Client: Which surface of the target does this minibinder cover? The target is a DUF4878 domain-containing protein from a Thermoleophilaceae bacterium.

Target: MEGAREAAEGYVQALKDGDGETACELLTRGAVDELEDRTRTDCADSLGALFGAVEGASEDLERLEVTDVNVAGRVATATISGGPGGRVTKELAKEGEEWRLTSPIGG

Starting binder: MSEAALAAALEVRKYIAGFVMALGLPPEIRRRLSRRARRLARELLAEEPELRELAAEIFEEMGRERLDFRRIGRLIERFDEELERKARELRR

Consultant: It covers a largely hydrophobic face built from helices and neighboring strands, bordered by acidic residues and glycine-rich loops. The structures are computed rather than measured, as is every verdict on whether a swap strengthens, weakens or maintains binding.

Client: What does R32->A do in the binder's second helix?

Consultant: This variant far outperforms the start in silico and is carried forward. Arginine forms a salt bridge with target D60, whereas alanine simply rests against it. Binder M21 and P26 gain contacts while L25 and E28 lose some, so the smaller side chain may let the interface settle more favorably.

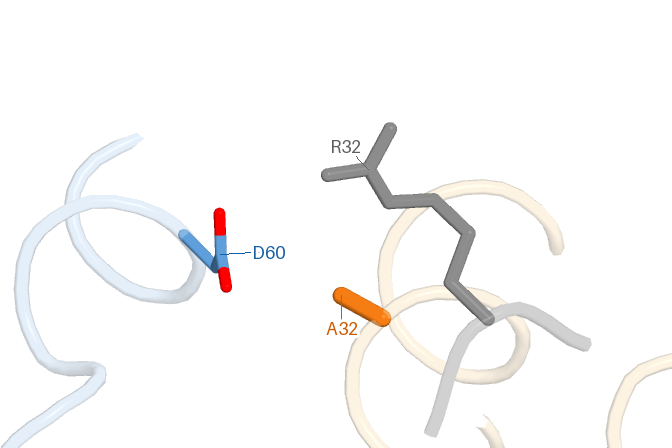
R32->A beside target D60, with the old side chain gray, the new one orange and target residues blue. In every panel, a dashed line is a polar contact in that particular model; a bond that most other predictions lack is treated as absent in the text.

Client: And Y15->R, in the first helix?

Consultant: It underperforms the best design so far by a wide margin in silico. Tyrosine lies against target A49, L50 and A53, while the arginine variant has no reliable predicted pose. That nonpolar patch probably suits a ring better than a charge.

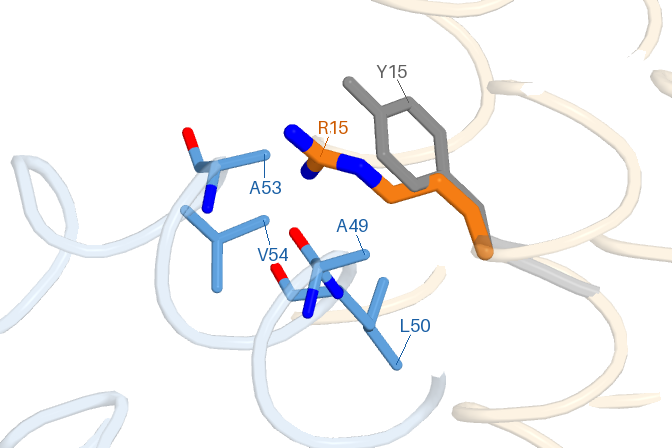
Y15->R overlaid on the earlier pose, with target A49, L50, A53 and V54.

Client: How about I29->R, A32->L and R35->K together in the second helix?

Consultant: The trio badly underperforms in silico and cannot be placed with confidence. Before the swaps, I29 nestles against target L61, L64 and G82, while A32 meets target D60 and R35 grazes it. Putting a charge among leucines is a plausible cost, but no swap is isolated.

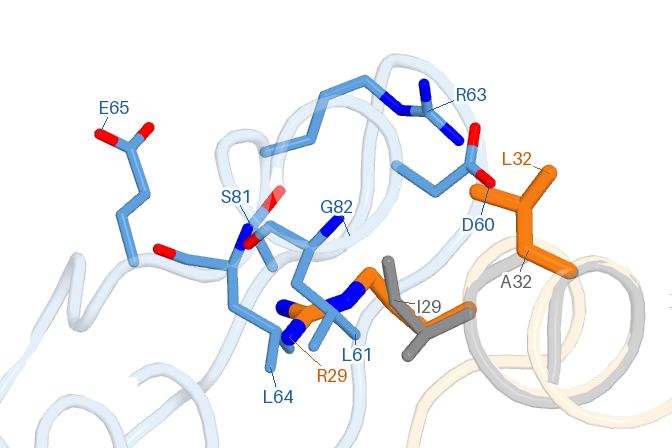
I29->R and A32->L on the earlier pose, near target D60, L61, L64 and G82.

Client: What about P27->R, where the second helix begins?

Consultant: In silico it strongly underperforms, leaving the pose uncertain. Proline only brushes target G86, so its contacts don't explain the result.

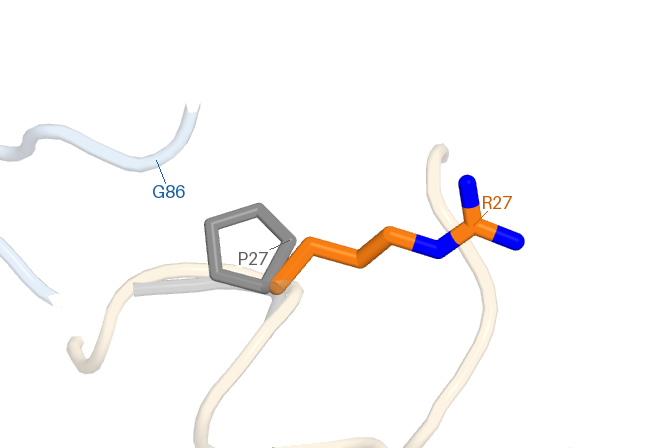
P27->R superimposed on the earlier pose, beside target G86.

Client: Suppose M21->I in the first helix joins L23->Y and L25->Y in the following loop?

Consultant: That variant underperforms in silico, and its pose shifts. Isoleucine keeps most of methionine's partners, trading target C43 for L50 and P104. Binder position 23 loses its faint touch on P104, and position 25 leaves target L15, F51 and L64 for L50 and G106. The larger, more polar tyrosine may fit leucine's niche poorly, though any of the swaps could contribute.

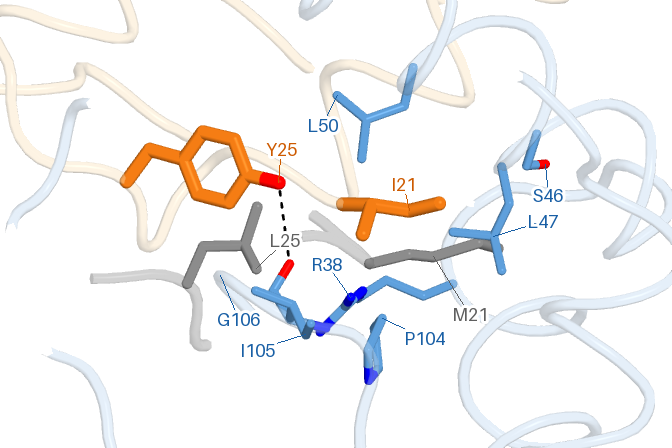
M21->I and L25->Y, with target residues including L47, L50, P104 and G106.

Client: What of K14->D in the first helix, with L23->V and R35->S?

Consultant: Together they underperform heavily in silico, with no dependable pose. K14 lies against target A49, while L23 and R35 only skim target P104 and D60, respectively. Aspartate might be repelled by nearby target D45, but its effect can't be separated from the others.

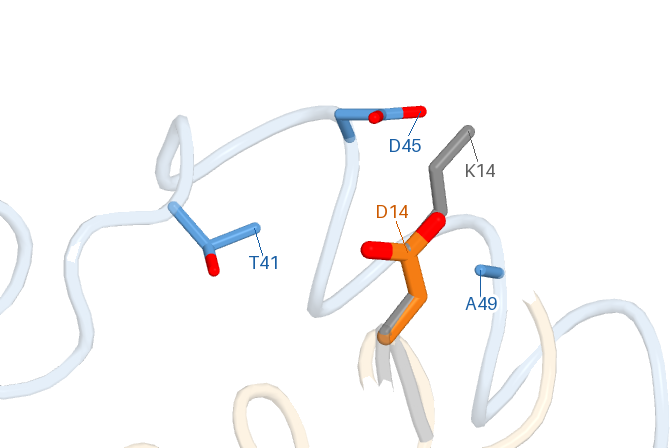
K14->D laid over the earlier pose, with target T41, D45 and A49.

Client: How does G24->F fare in the loop?

Consultant: It greatly underperforms in silico. Glycine makes a backbone-to-backbone hydrogen bond with target P104, and no convincing pose emerges with phenylalanine. The loop probably needs glycine's small size or its unusual backbone freedom.

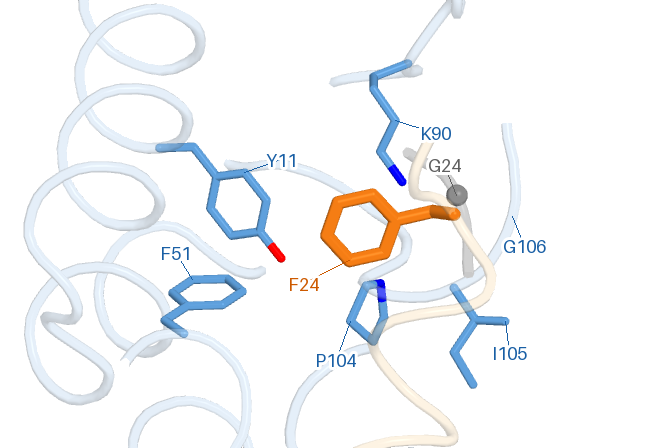
G24->F among target residues including Y11, F51, K90 and P104.

Client: And reversing a charge in the first helix, R13->E?

Consultant: The variant underperforms sharply in silico, and its placement is unresolved. Arginine touches target T39, R40 and T41 only lightly, which explains little. Added negative charge may be unwelcome on an already acidic target.

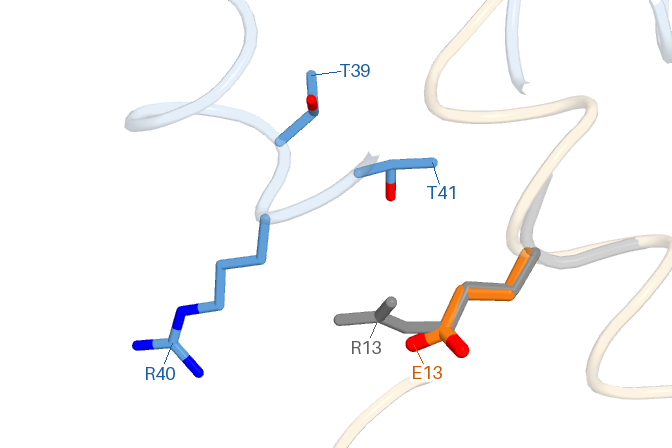
R13->E on the earlier pose, next to target T39, R40 and T41.

Client: What happens with R13->P, P26->I and F69->Y?

Consultant: This set also far underperforms in silico, yielding no trustworthy pose. Beyond R13's light contacts, it alters loop residue P26, tucked against target L64, I80, S81, G82, G86 and V88, and fourth-helix F69, which meets target I105. A new proline could disturb the first helix, and losing one could loosen the loop, but neither cause is established.

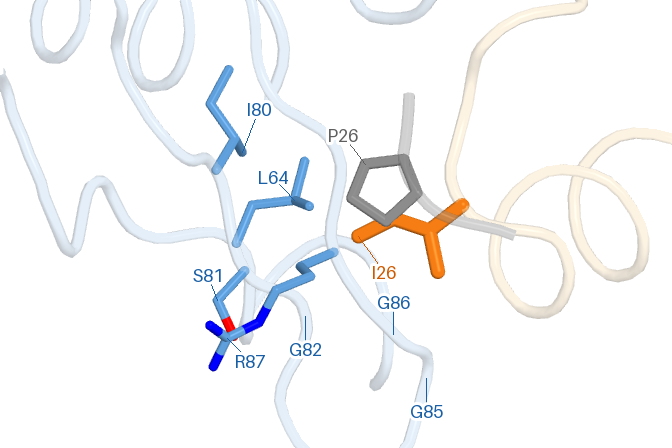
P26->I with target residues including L64, I80, S81 and G82.

Client: Does K86->R, in the fourth helix, change anything?

Consultant: It outperforms the best design so far in silico and is kept alongside R32->A. Neither lysine nor arginine makes a consistent contact with the target, so the contacts leave this gain unexplained.

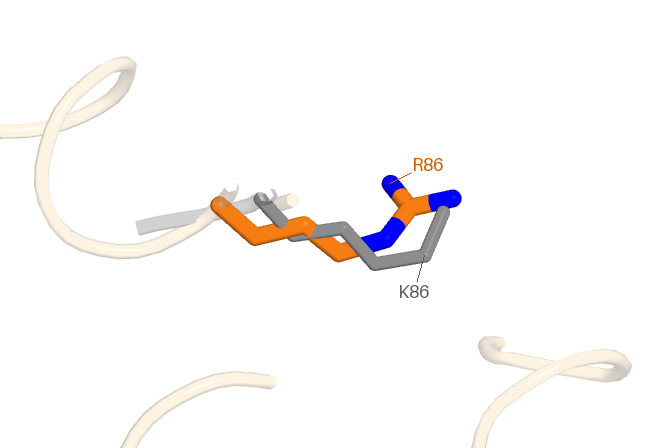
K86->R, with no target residue near enough to be drawn.

Client: What about L33->R in the second helix?

Consultant: It underperforms severely in silico. Leucine sits against target F51 and V54, and with arginine the binder has no credible placement. Those nonpolar side chains likely offer nothing to repay the cost of stripping water from a charge.

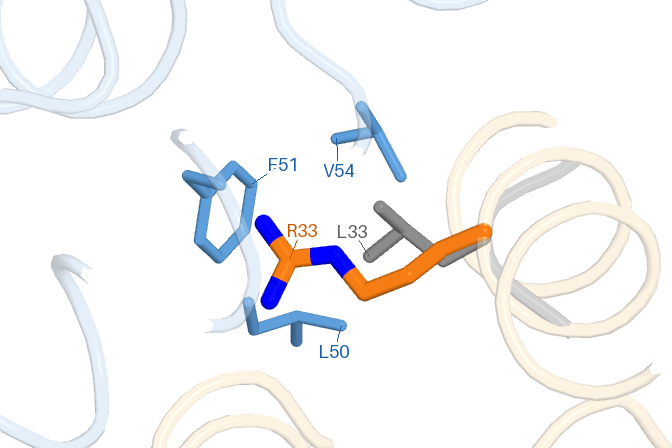
L33->R overlaid on the earlier pose, with target L50, F51 and V54.

Client: And L25->G in the loop?

Consultant: In silico, glycine underperforms by a long way, with no reliable pose. It removes the side chain that reaches target L15, F51 and L64, and it adds flexibility. Together with the earlier tyrosine variant, this suggests a preference for a leucine-sized hydrophobic group.

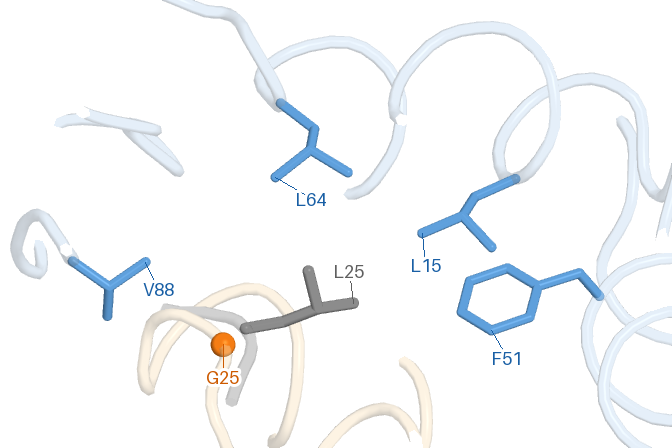
L25->G on the earlier pose, with target L15, F51, L64 and V88.

Client: How does R35->L do in the second helix?

Consultant: It strongly underperforms in silico. In the best design so far, R35 now forms a salt bridge with target D60, whereas leucine finds no lasting partner. Binder M21 also loses target T39, and binder I29 loses target L61. The charge pair may help hold the wider interface in register.

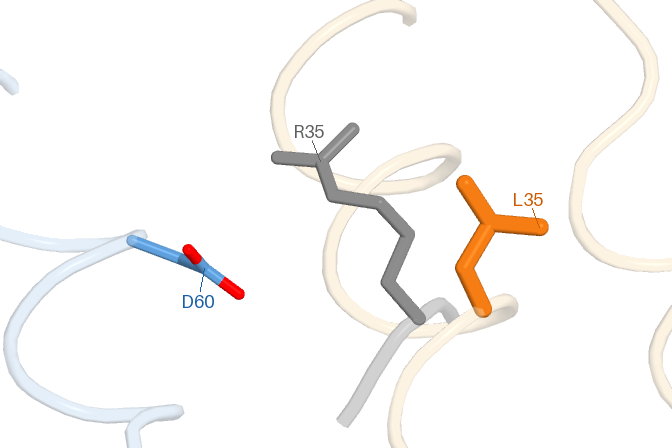
R35->L beside target D60.

Client: What if A22->E, at the end of the first helix, comes with I29->A and A32->K?

Consultant: The combination underperforms by a large margin in silico and has no clear pose. A22 faces target F51, an unlikely partner for glutamate. Alanine shortens position 29's reach toward target L61, L64 and G82, and lysine restores bulk beside target D60. Any of these could be responsible.

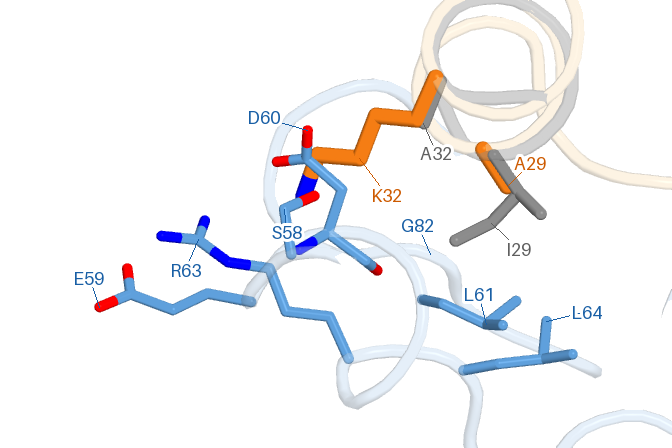
I29->A and A32->K superimposed on the earlier pose, near target D60, L61, L64 and G82.

Client: And G18->L in the first helix, with M21->V and P26->W?

Consultant: They greatly underperform in silico, leaving the binder's position uncertain. G18 just meets target S46, L47 and L50, where leucine may lack room. Valine may be too short to span target L35, T39, C43, S46 and L47 as M21 does, and tryptophan may overfill P26's site by the target's strands. Their separate effects are unknown.

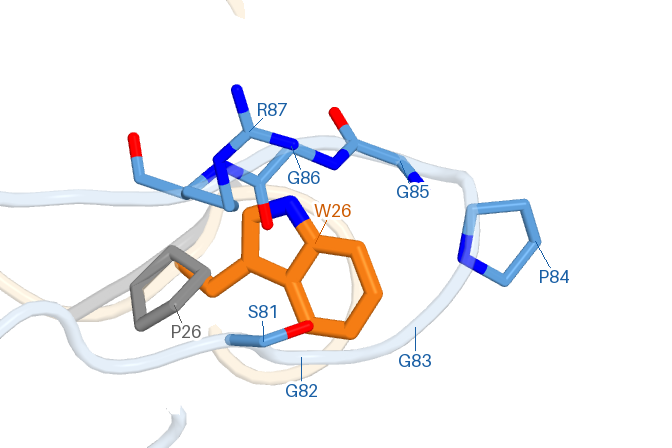
P26->W laid over the earlier pose, along target S81 through R87.

Client: What does F19->M do in the first helix?

Consultant: Methionine underperforms phenylalanine in silico. Both contact target L50, but binder G24 loses its hydrogen bond to target P104, and binder L25 and I29 lose target L64 and L61, respectively. The rigid ring may help brace the neighboring loop.

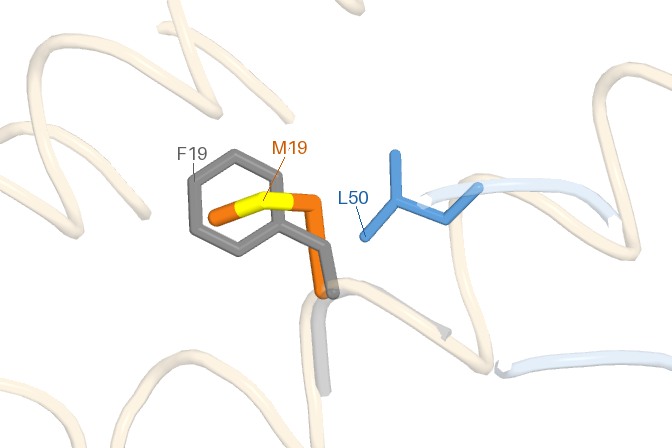
F19->M next to target L50.

Client: How about P27->R, R36->E and E43->R, all in the second helix?

Consultant: This variant outperforms the best design so far in silico, and all three swaps are kept. R36 contacts target V54, while glutamate also reaches A57 and S58. Positions 27 and 43 have no persistent target contact before or after. Binder A32 moves from target D60 to L61, and binder L33 gains target L50 and L61, although G24's bond to target P104 disappears. Since P27->R alone does so poorly in an earlier background, its effect seems to depend on context, and no single swap can take the credit.

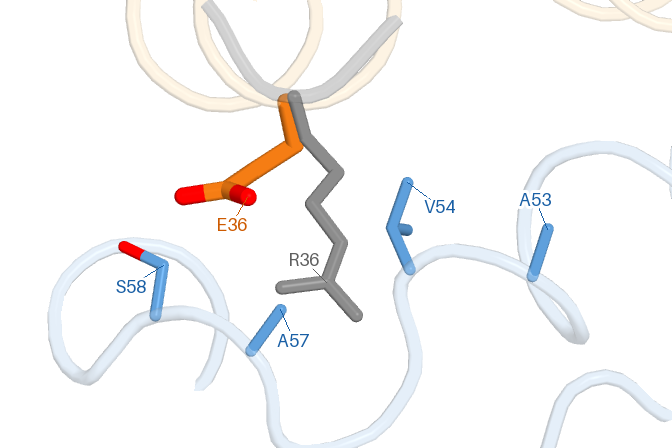
R36->E with target A53, V54, A57 and S58.

Client: Which design is best overall?

Consultant: The one carrying P27->R, R32->A, R36->E, E43->R and K86->R, which far outperforms the start in silico.

Final binder: MSEAALAAALEVRKYIAGFVMALGLPREIRRALSREARRLARRLLAEEPELRELAAEIFEEMGRERLDFRRIGRLIERFDEELERRARELRR

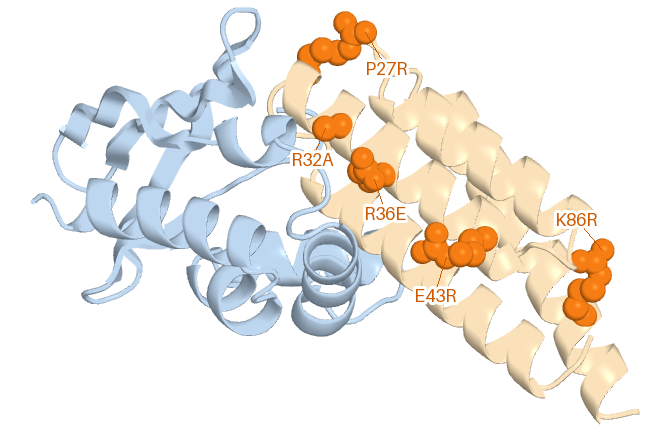
The whole final complex, with the target pale blue, the binder pale orange and side chains that differ from the start as orange spheres.

Client: So what does this target want from a binder?

Consultant: The predictions favor a closely fitted hydrophobic center. On the binder's first helix, that means aromatic Y15 and F19 over target L50, flexible M21 reaching target L35 and L47, and small A22 against target F51. In the loop, they favor glycine at 24, leucine at 25 against target L15, F51 and L64, and probably proline at 26 against the strands. On the second helix, aliphatic I29 and L33 cover target F51, L61 and L64, although positions 21, 22, 26 and 29 change only in combinations.

Around the edge, the predictions favor alanine at binder position 32, arginine at 35 paired with target D60, and arginine at 13 near target T39. Glutamate at 36 is supported only with its companion swaps. They disfavor charges on the hydrophobic patches, bulk at 24, a missing side chain at 25, an acid at 13 and loss of the salt bridge at 35.